# Interface substitutions in a minibinder against an XRE family regulator

The target was an XRE family transcriptional regulator from Nevskiaceae, possibly a single domain of it. Its site was a largely helical, hydrophobic surface with an acidic patch at one edge.

Target sequence: MPRSRKSRYADEYRVLLELLADARIASGITQVELSKKTGTSQGMLSKIERGVVRIDMADLLDYIDGIGADPIAFMTSYLKAIGWKPSGKKRKS

Starting binder, 63 residues in three helices: MSETRREEIQRVAEILLEMLANGRAGREKAKEKLRELAEENPFHPFDVEFFAAVIELVEKASQ

The predicted pose of the binder on its target:
């Protein structure tokens, strides 16, 4: 089973892509429908979801808005999923 | 962190805060402003440090 185990440990960005795709699927919106809402081609959305093209903040907001999700809630869930801490990996205590 | 990257982080956070204050009406303006930022200086499309810094600013300001 190719679970991209190496990507899981080395690339928090791929967690973002998984969460984006999961959110779109949960909303019942296809890539074609999302492309019409965002103006981003279906081919580009496919490349973004597969990690071929990196998403920026403008594209991320378009994606999240297009599926009707809350941008801040989504971004917060992402940080939780990767275990992000406000101080990063630096320990102060 | 470069001064330009820090300024972009702050600008994105301000856009998101404004969006939150204006609900659905603010989303269209937020998208327009974010697109302008990408055109001015295509900073790296997305990285975790940039993302986290933006959200931290938004969460502090919204609480």

All structures and outcomes were computed predictions, with nothing measured in the laboratory.

Initially, binder helix 1 touched target Met57, Leu61, Pro71 and Ile72, while helix 2 formed salt bridges with target Asp62 and Asp65. The following loop set binder Phe46 among target Tyr13, Leu16, Ile55, Met57 and Leu60, and helix 3 covered target Met75, Tyr78, Leu79 and Trp84. Each step made three binder substitutions in the best design so far, called the reference, so explanations involving single residues are inferences.

## Helix 3 and the neighbouring contacts

Step 1 changed Val48 to Pro, Glu49 to Arg and Phe51 to Leu, for a predicted gain. Pro48 kept valine's contacts with target Glu12 and Trp84 and added target Tyr9 and Ile82. Arg49 stayed against target Trp84, and Leu51 held target Met75, Tyr78 and Leu79 while releasing Leu60. The backbone hydrogen bond of binder Phe46 moved from target Arg54 to Tyr78. Proline may have suited the start of the helix, and the smaller leucine may have let the loop settle. This design became the reference.

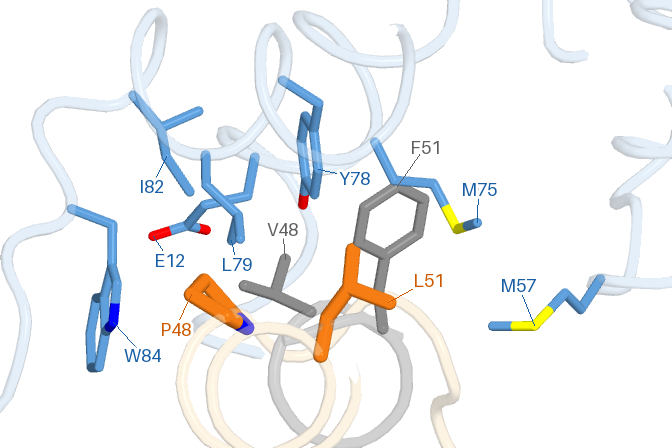
Phe51 to Leu and Val48 to Pro near target Glu12, Met75, Tyr78 and Ile82, with old side chains gray, new ones orange and target residues blue. In every panel, a dashed line is a polar contact in that particular model; the discussion ignores those that don't recur across predictions.

Step 2, Lys31 to Ile, Arg49 to Lys and Val58 to Pro, scored far below the reference. The binder could not be placed reliably, leaving its contacts unknown. Isoleucine could not replace lysine's salt bridges to target Asp62 and Asp65, and a proline late in helix 3 probably disrupted the backbone.

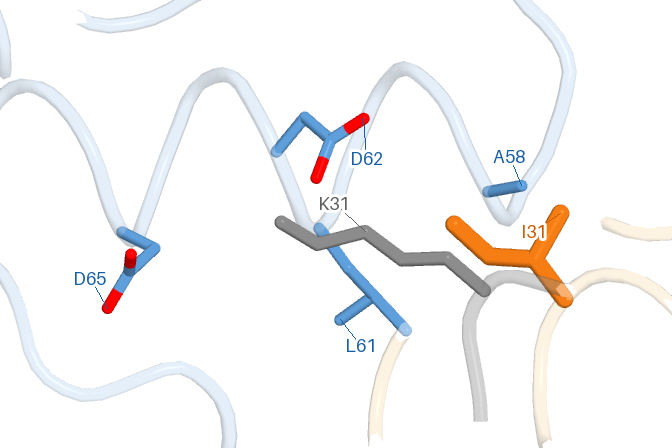
Lys31 to Ile beside target Leu61, Asp62 and Asp65.

## The loop and its pocket

In step 3, Ala30 to Gln, Phe46 to Trp and Glu56 to Ile produced a large predicted loss. The binder shifted, and Trp46 lay against target Tyr9 and Glu12, outside the hydrophobic pocket that had held phenylalanine. The indole may have been too large for it. Neither Gln30 nor Ile56 made a consistent contact.

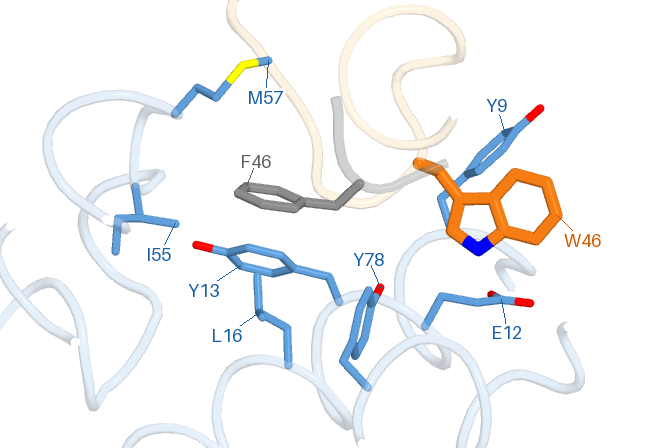
Phe46 to Trp with target Tyr9, Glu12, Leu16, Met57 and Tyr78.

Step 4 introduced His44 to Asp, Asp47 to Lys and Arg49 to Glu, and predicted binding was essentially unchanged. Asp44 grazed target Tyr9 and Arg54, Lys47 touched target Tyr9 without aspartate's hydrogen bond, and Glu49 remained on target Trp84. Two charge reversals were thus tolerated together, but the reference was retained.

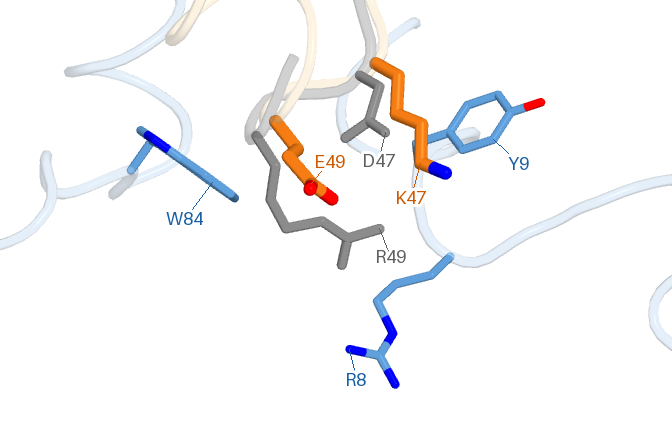
Asp47 to Lys and Arg49 to Glu near target Arg8, Tyr9 and Trp84.

## Helix 2 and the acidic edge

Step 5 combined Leu16 to Phe, Lys31 to Arg and Arg35 to Lys, and was expected to reduce affinity sharply. Phe16 met target Ile72 and Met75 instead of Met57, while binder Leu20 lost target Ile72. Arg31 kept both salt bridges but left target Leu61, and Lys35 lacked arginine's bridge to target Asp62. Preserving charge did not preserve the contacts.

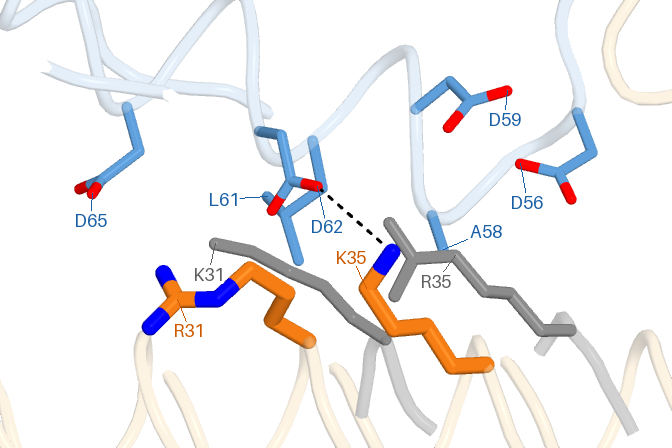
Lys31 to Arg and Arg35 to Lys facing target Ala58, Leu61, Asp62 and Asp65.

For step 6, Ala38 to Ser, Asp47 to Gly and Glu59 to Phe, the predicted effect was strongly negative. Ser38 gained a hydrogen bond to target Asp56, but Gly47 lost the one to target Tyr9, and Phe59 found no stable partner. Binder Phe46 also lost its backbone bond to target Tyr78, possibly because glycine loosened the loop.

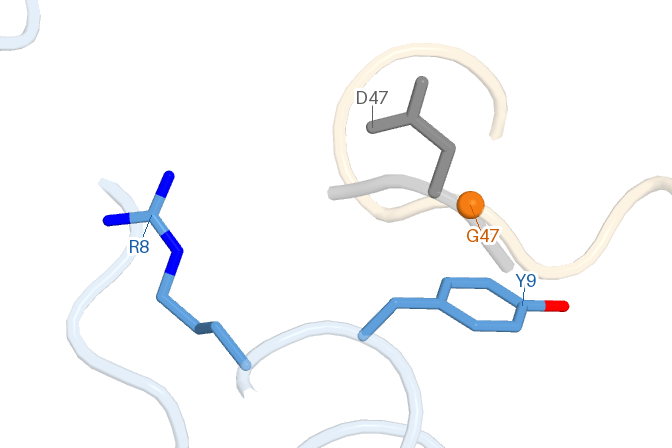
Asp47 to Gly beside target Arg8 and Tyr9.

## The hydrophobic face under helix 3

Step 7, Leu51 to Trp, Val58 to Ala and Glu59 to Phe, was predicted to impair binding severely. Trp51 retained only target Met75, and binder Phe46 lost target Met57 and Leu60, suggesting that bulk at position 51 disturbed the adjacent pocket. Ala58 and Phe59 had little or no contact.

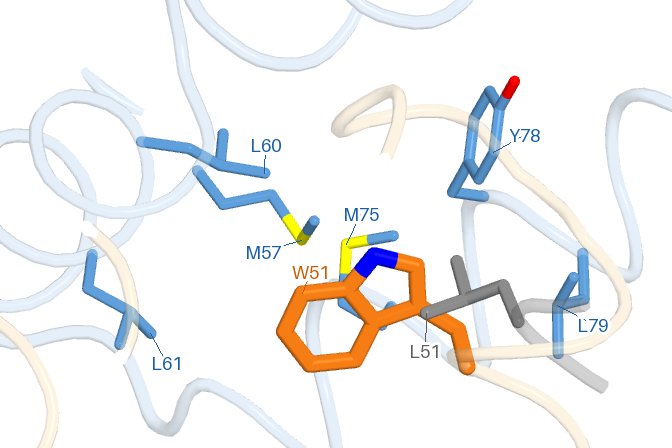
Leu51 to Trp among target Met57, Leu60, Met75, Tyr78 and Leu79.

Arg35 to Trp, Asp47 to Leu and Ala52 to Trp gave a large predicted loss in step 8. No dependable arrangement of the complex emerged. The substitutions removed side chains that had bonded to target Asp62 and Tyr9, and tryptophan may have crowded the space beside target Leu79 and Trp84.

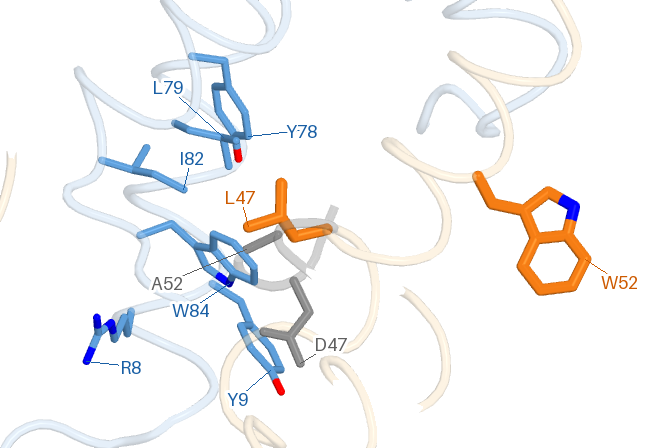
Asp47 to Leu and Ala52 to Trp with target Tyr9, Leu79 and Trp84.

Step 9 changed Lys31 to Met, Phe46 to Tyr and Leu51 to Met, and scored far below the reference. Met31 preserved packing but had no charge for salt bridges. Tyr46 turned toward target Tyr9, Tyr13 and Arg54, hydrogen bonding to the arginine, perhaps because its hydroxyl suited the nonpolar pocket poorly. Met51 lost target Leu79.

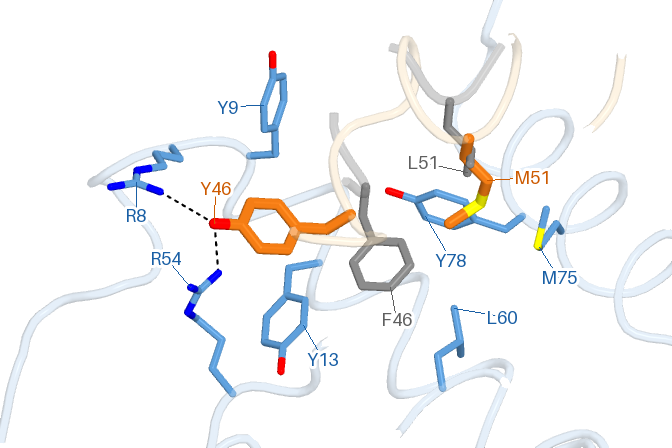
Phe46 to Tyr and Leu51 to Met near target Tyr13, Arg54, Met75 and Tyr78.

In step 10, Ala38 to Asn, Asp47 to Glu and Ala52 to Ile were expected to enhance affinity. Ile52 offered more hydrophobic surface than alanine to target Leu79 and Trp84, and binder Ile55 now reached both. This packing may have outweighed the departure of binder Pro48 and Arg49 from target Trp84. Glu47 touched target Tyr9 without the earlier hydrogen bond, and Asn38 only brushed target Asp56. All three substitutions passed into the new reference.

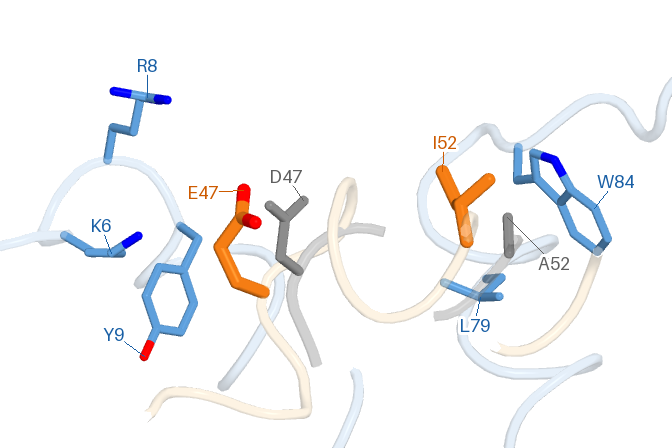
Ala52 to Ile and Asp47 to Glu with target Tyr9, Leu79 and Trp84.

Step 11, Arg27 to Pro, His44 to Asn and Ile52 to Ala, had a strongly negative predicted effect. The binder moved, with Pro27 losing the salt bridge to target Asp65, Asn44 leaving target Tyr9, and Ala52 keeping only target Trp84. Proline may also have strained helix 2.

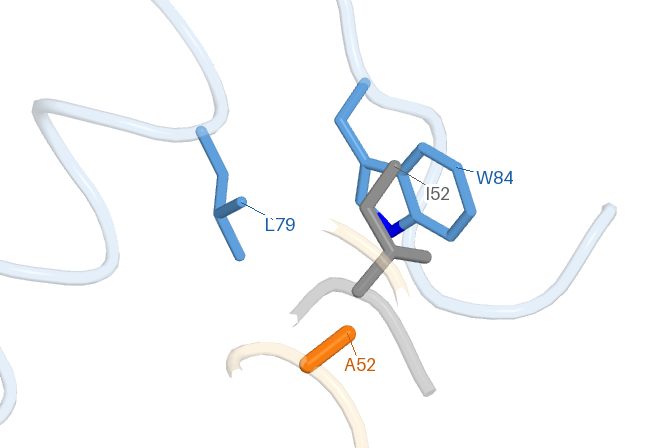
Ile52 to Ala against target Leu79 and Trp84.

## The pocket rim and the salt bridges

Step 12 made Met19 to Asn, His44 to Leu and Phe46 to Tyr, a large predicted loss. The binder's placement was too uncertain to show why. Plausibly, polar groups were unwelcome where methionine had covered target Leu61 and phenylalanine had filled the pocket.

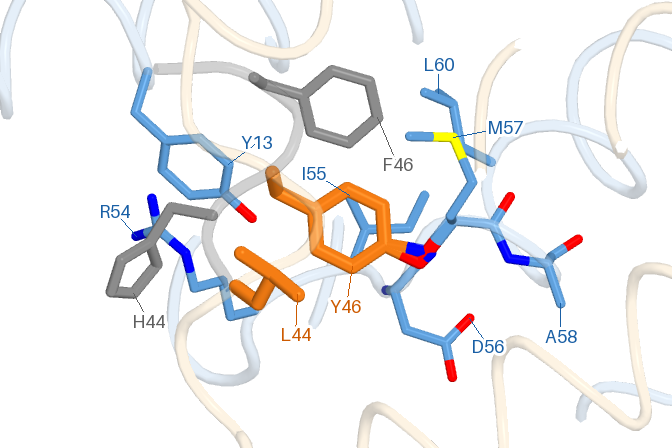
Phe46 to Tyr and His44 to Leu near target Tyr13, Arg54, Met57 and Leu60.

Lys31 to Leu, Glu56 to Ile and Gln63 to Trp, in step 13, were predicted to impair binding greatly. Again there was no reliable complex to inspect. Leucine could not form lysine's salt bridge to target Asp62, although the other substitutions may have contributed.

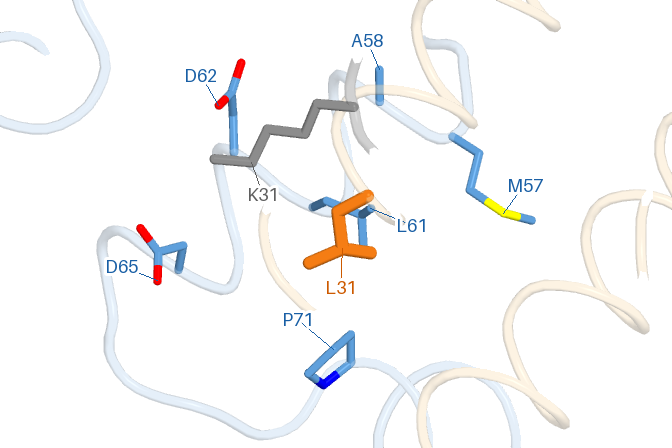
Lys31 to Leu, overlaid on the reference pose, beside target Leu61, Asp62 and Asp65.

Step 14, Arg27 to Asn, Glu59 to Ile and Gln63 to Asp, scored far below the reference. Asn27 replaced the salt bridge to target Asp65 with a hydrogen bond, and Asp63 had no lasting contact. Ile59 reached target Met75 and Thr76, but the binder shifted and its Lys31 left target Leu61. The charge at position 27 may have helped hold helix 2 in place.

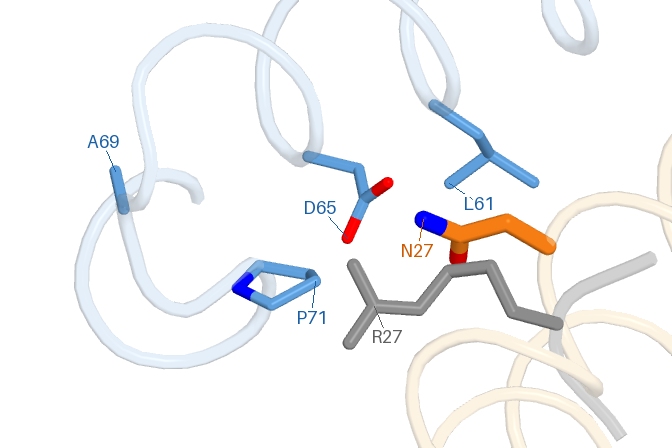
Arg27 to Asn with target Asp65, Ala69 and Pro71.

## The junction of the loop and helix 3

Step 15 combined His44 to Asp, Arg49 to Glu and Ile52 to Ala, for a predicted loss. Asp44 gained a salt bridge to target Arg54, and Glu49 touched target Trp84. Ala52 kept both of isoleucine's partners, but binder Ile55 lost target Leu79. Because the first two substitutions had been tolerated in step 4, albeit in a different background, the smaller residue at 52 was the likeliest cause.

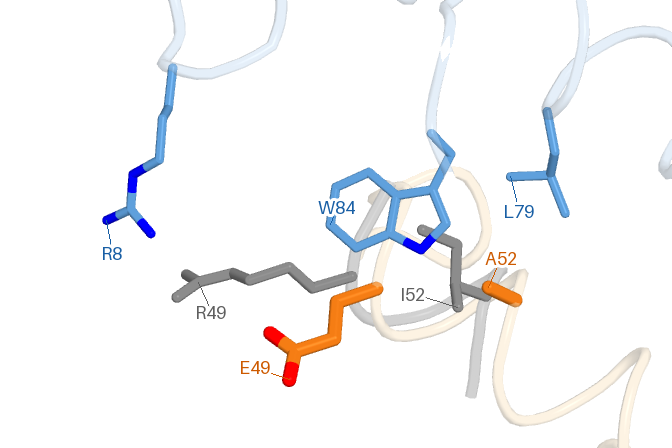
Ile52 to Ala and Arg49 to Glu near target Arg8, Leu79 and Trp84.

In step 16, Glu47 to Asp, Arg49 to Glu and Leu51 to Phe were expected to reduce affinity greatly. Asp47 scarcely reached target Tyr9, and position 49 remained without a partner. Phe51 exchanged target Met75 for Met57, and binder Phe46 lost its backbone bond to target Tyr78. That bond had appeared with Leu51 in step 1, consistent with leucine fitting better.

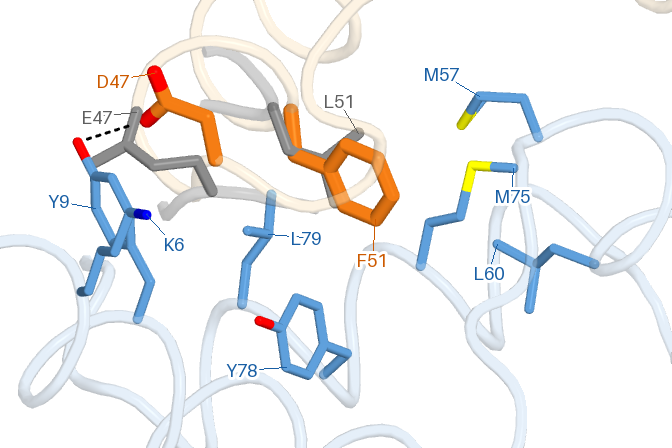
Leu51 to Phe and Glu47 to Asp with target Tyr9, Met57, Met75 and Tyr78.

## The whole interface

The best design came from step 10. It carried Asn38, Glu47, Pro48, Arg49, Leu51 and Ile52, scored far above the start and had a confidently predicted interface.

Final binder sequence: MSETRREEIQRVAEILLEMLANGRAGREKAKEKLRELNEENPFHPFEPRFLIAVIELVEKASQ

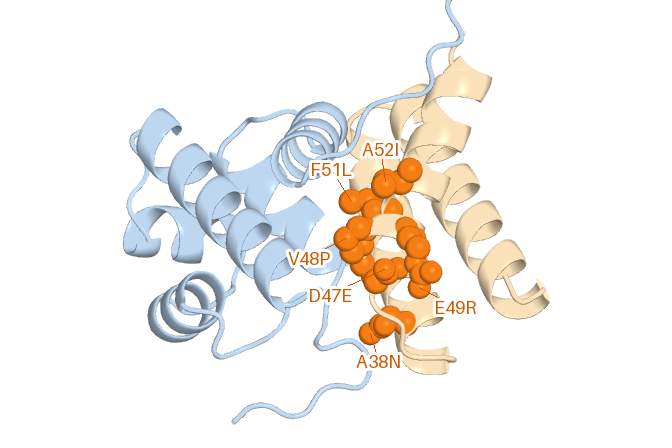
The final complex, with the target pale blue, the binder pale orange and side chains that differ from the start as orange spheres.

The predictions favored a closely fitted hydrophobic center. Binder Phe46 filled the pocket of target Leu16, Ile55, Met57 and Leu60, with its backbone bonded to target Tyr78. Binder Pro48 began helix 3, and the aliphatic Leu51, Ile52 and Ile55 together covered target Met75, Tyr78, Leu79 and Trp84. Nonpolar helix 1 residues extended this packing, while basic binder Arg27, Lys31 and Arg35 paired with target Asp62 and Asp65. Charge appeared less important at binder positions 44, 47 and 49.

Although no substitution was tested alone, the predictions disfavored designs with tryptophan or tyrosine at binder position 46, aromatics or methionine at 51, alanine or tryptophan at 52, glycine at 47, proline at 27 or 58, or neutral replacements for the basic residues facing the acidic edge.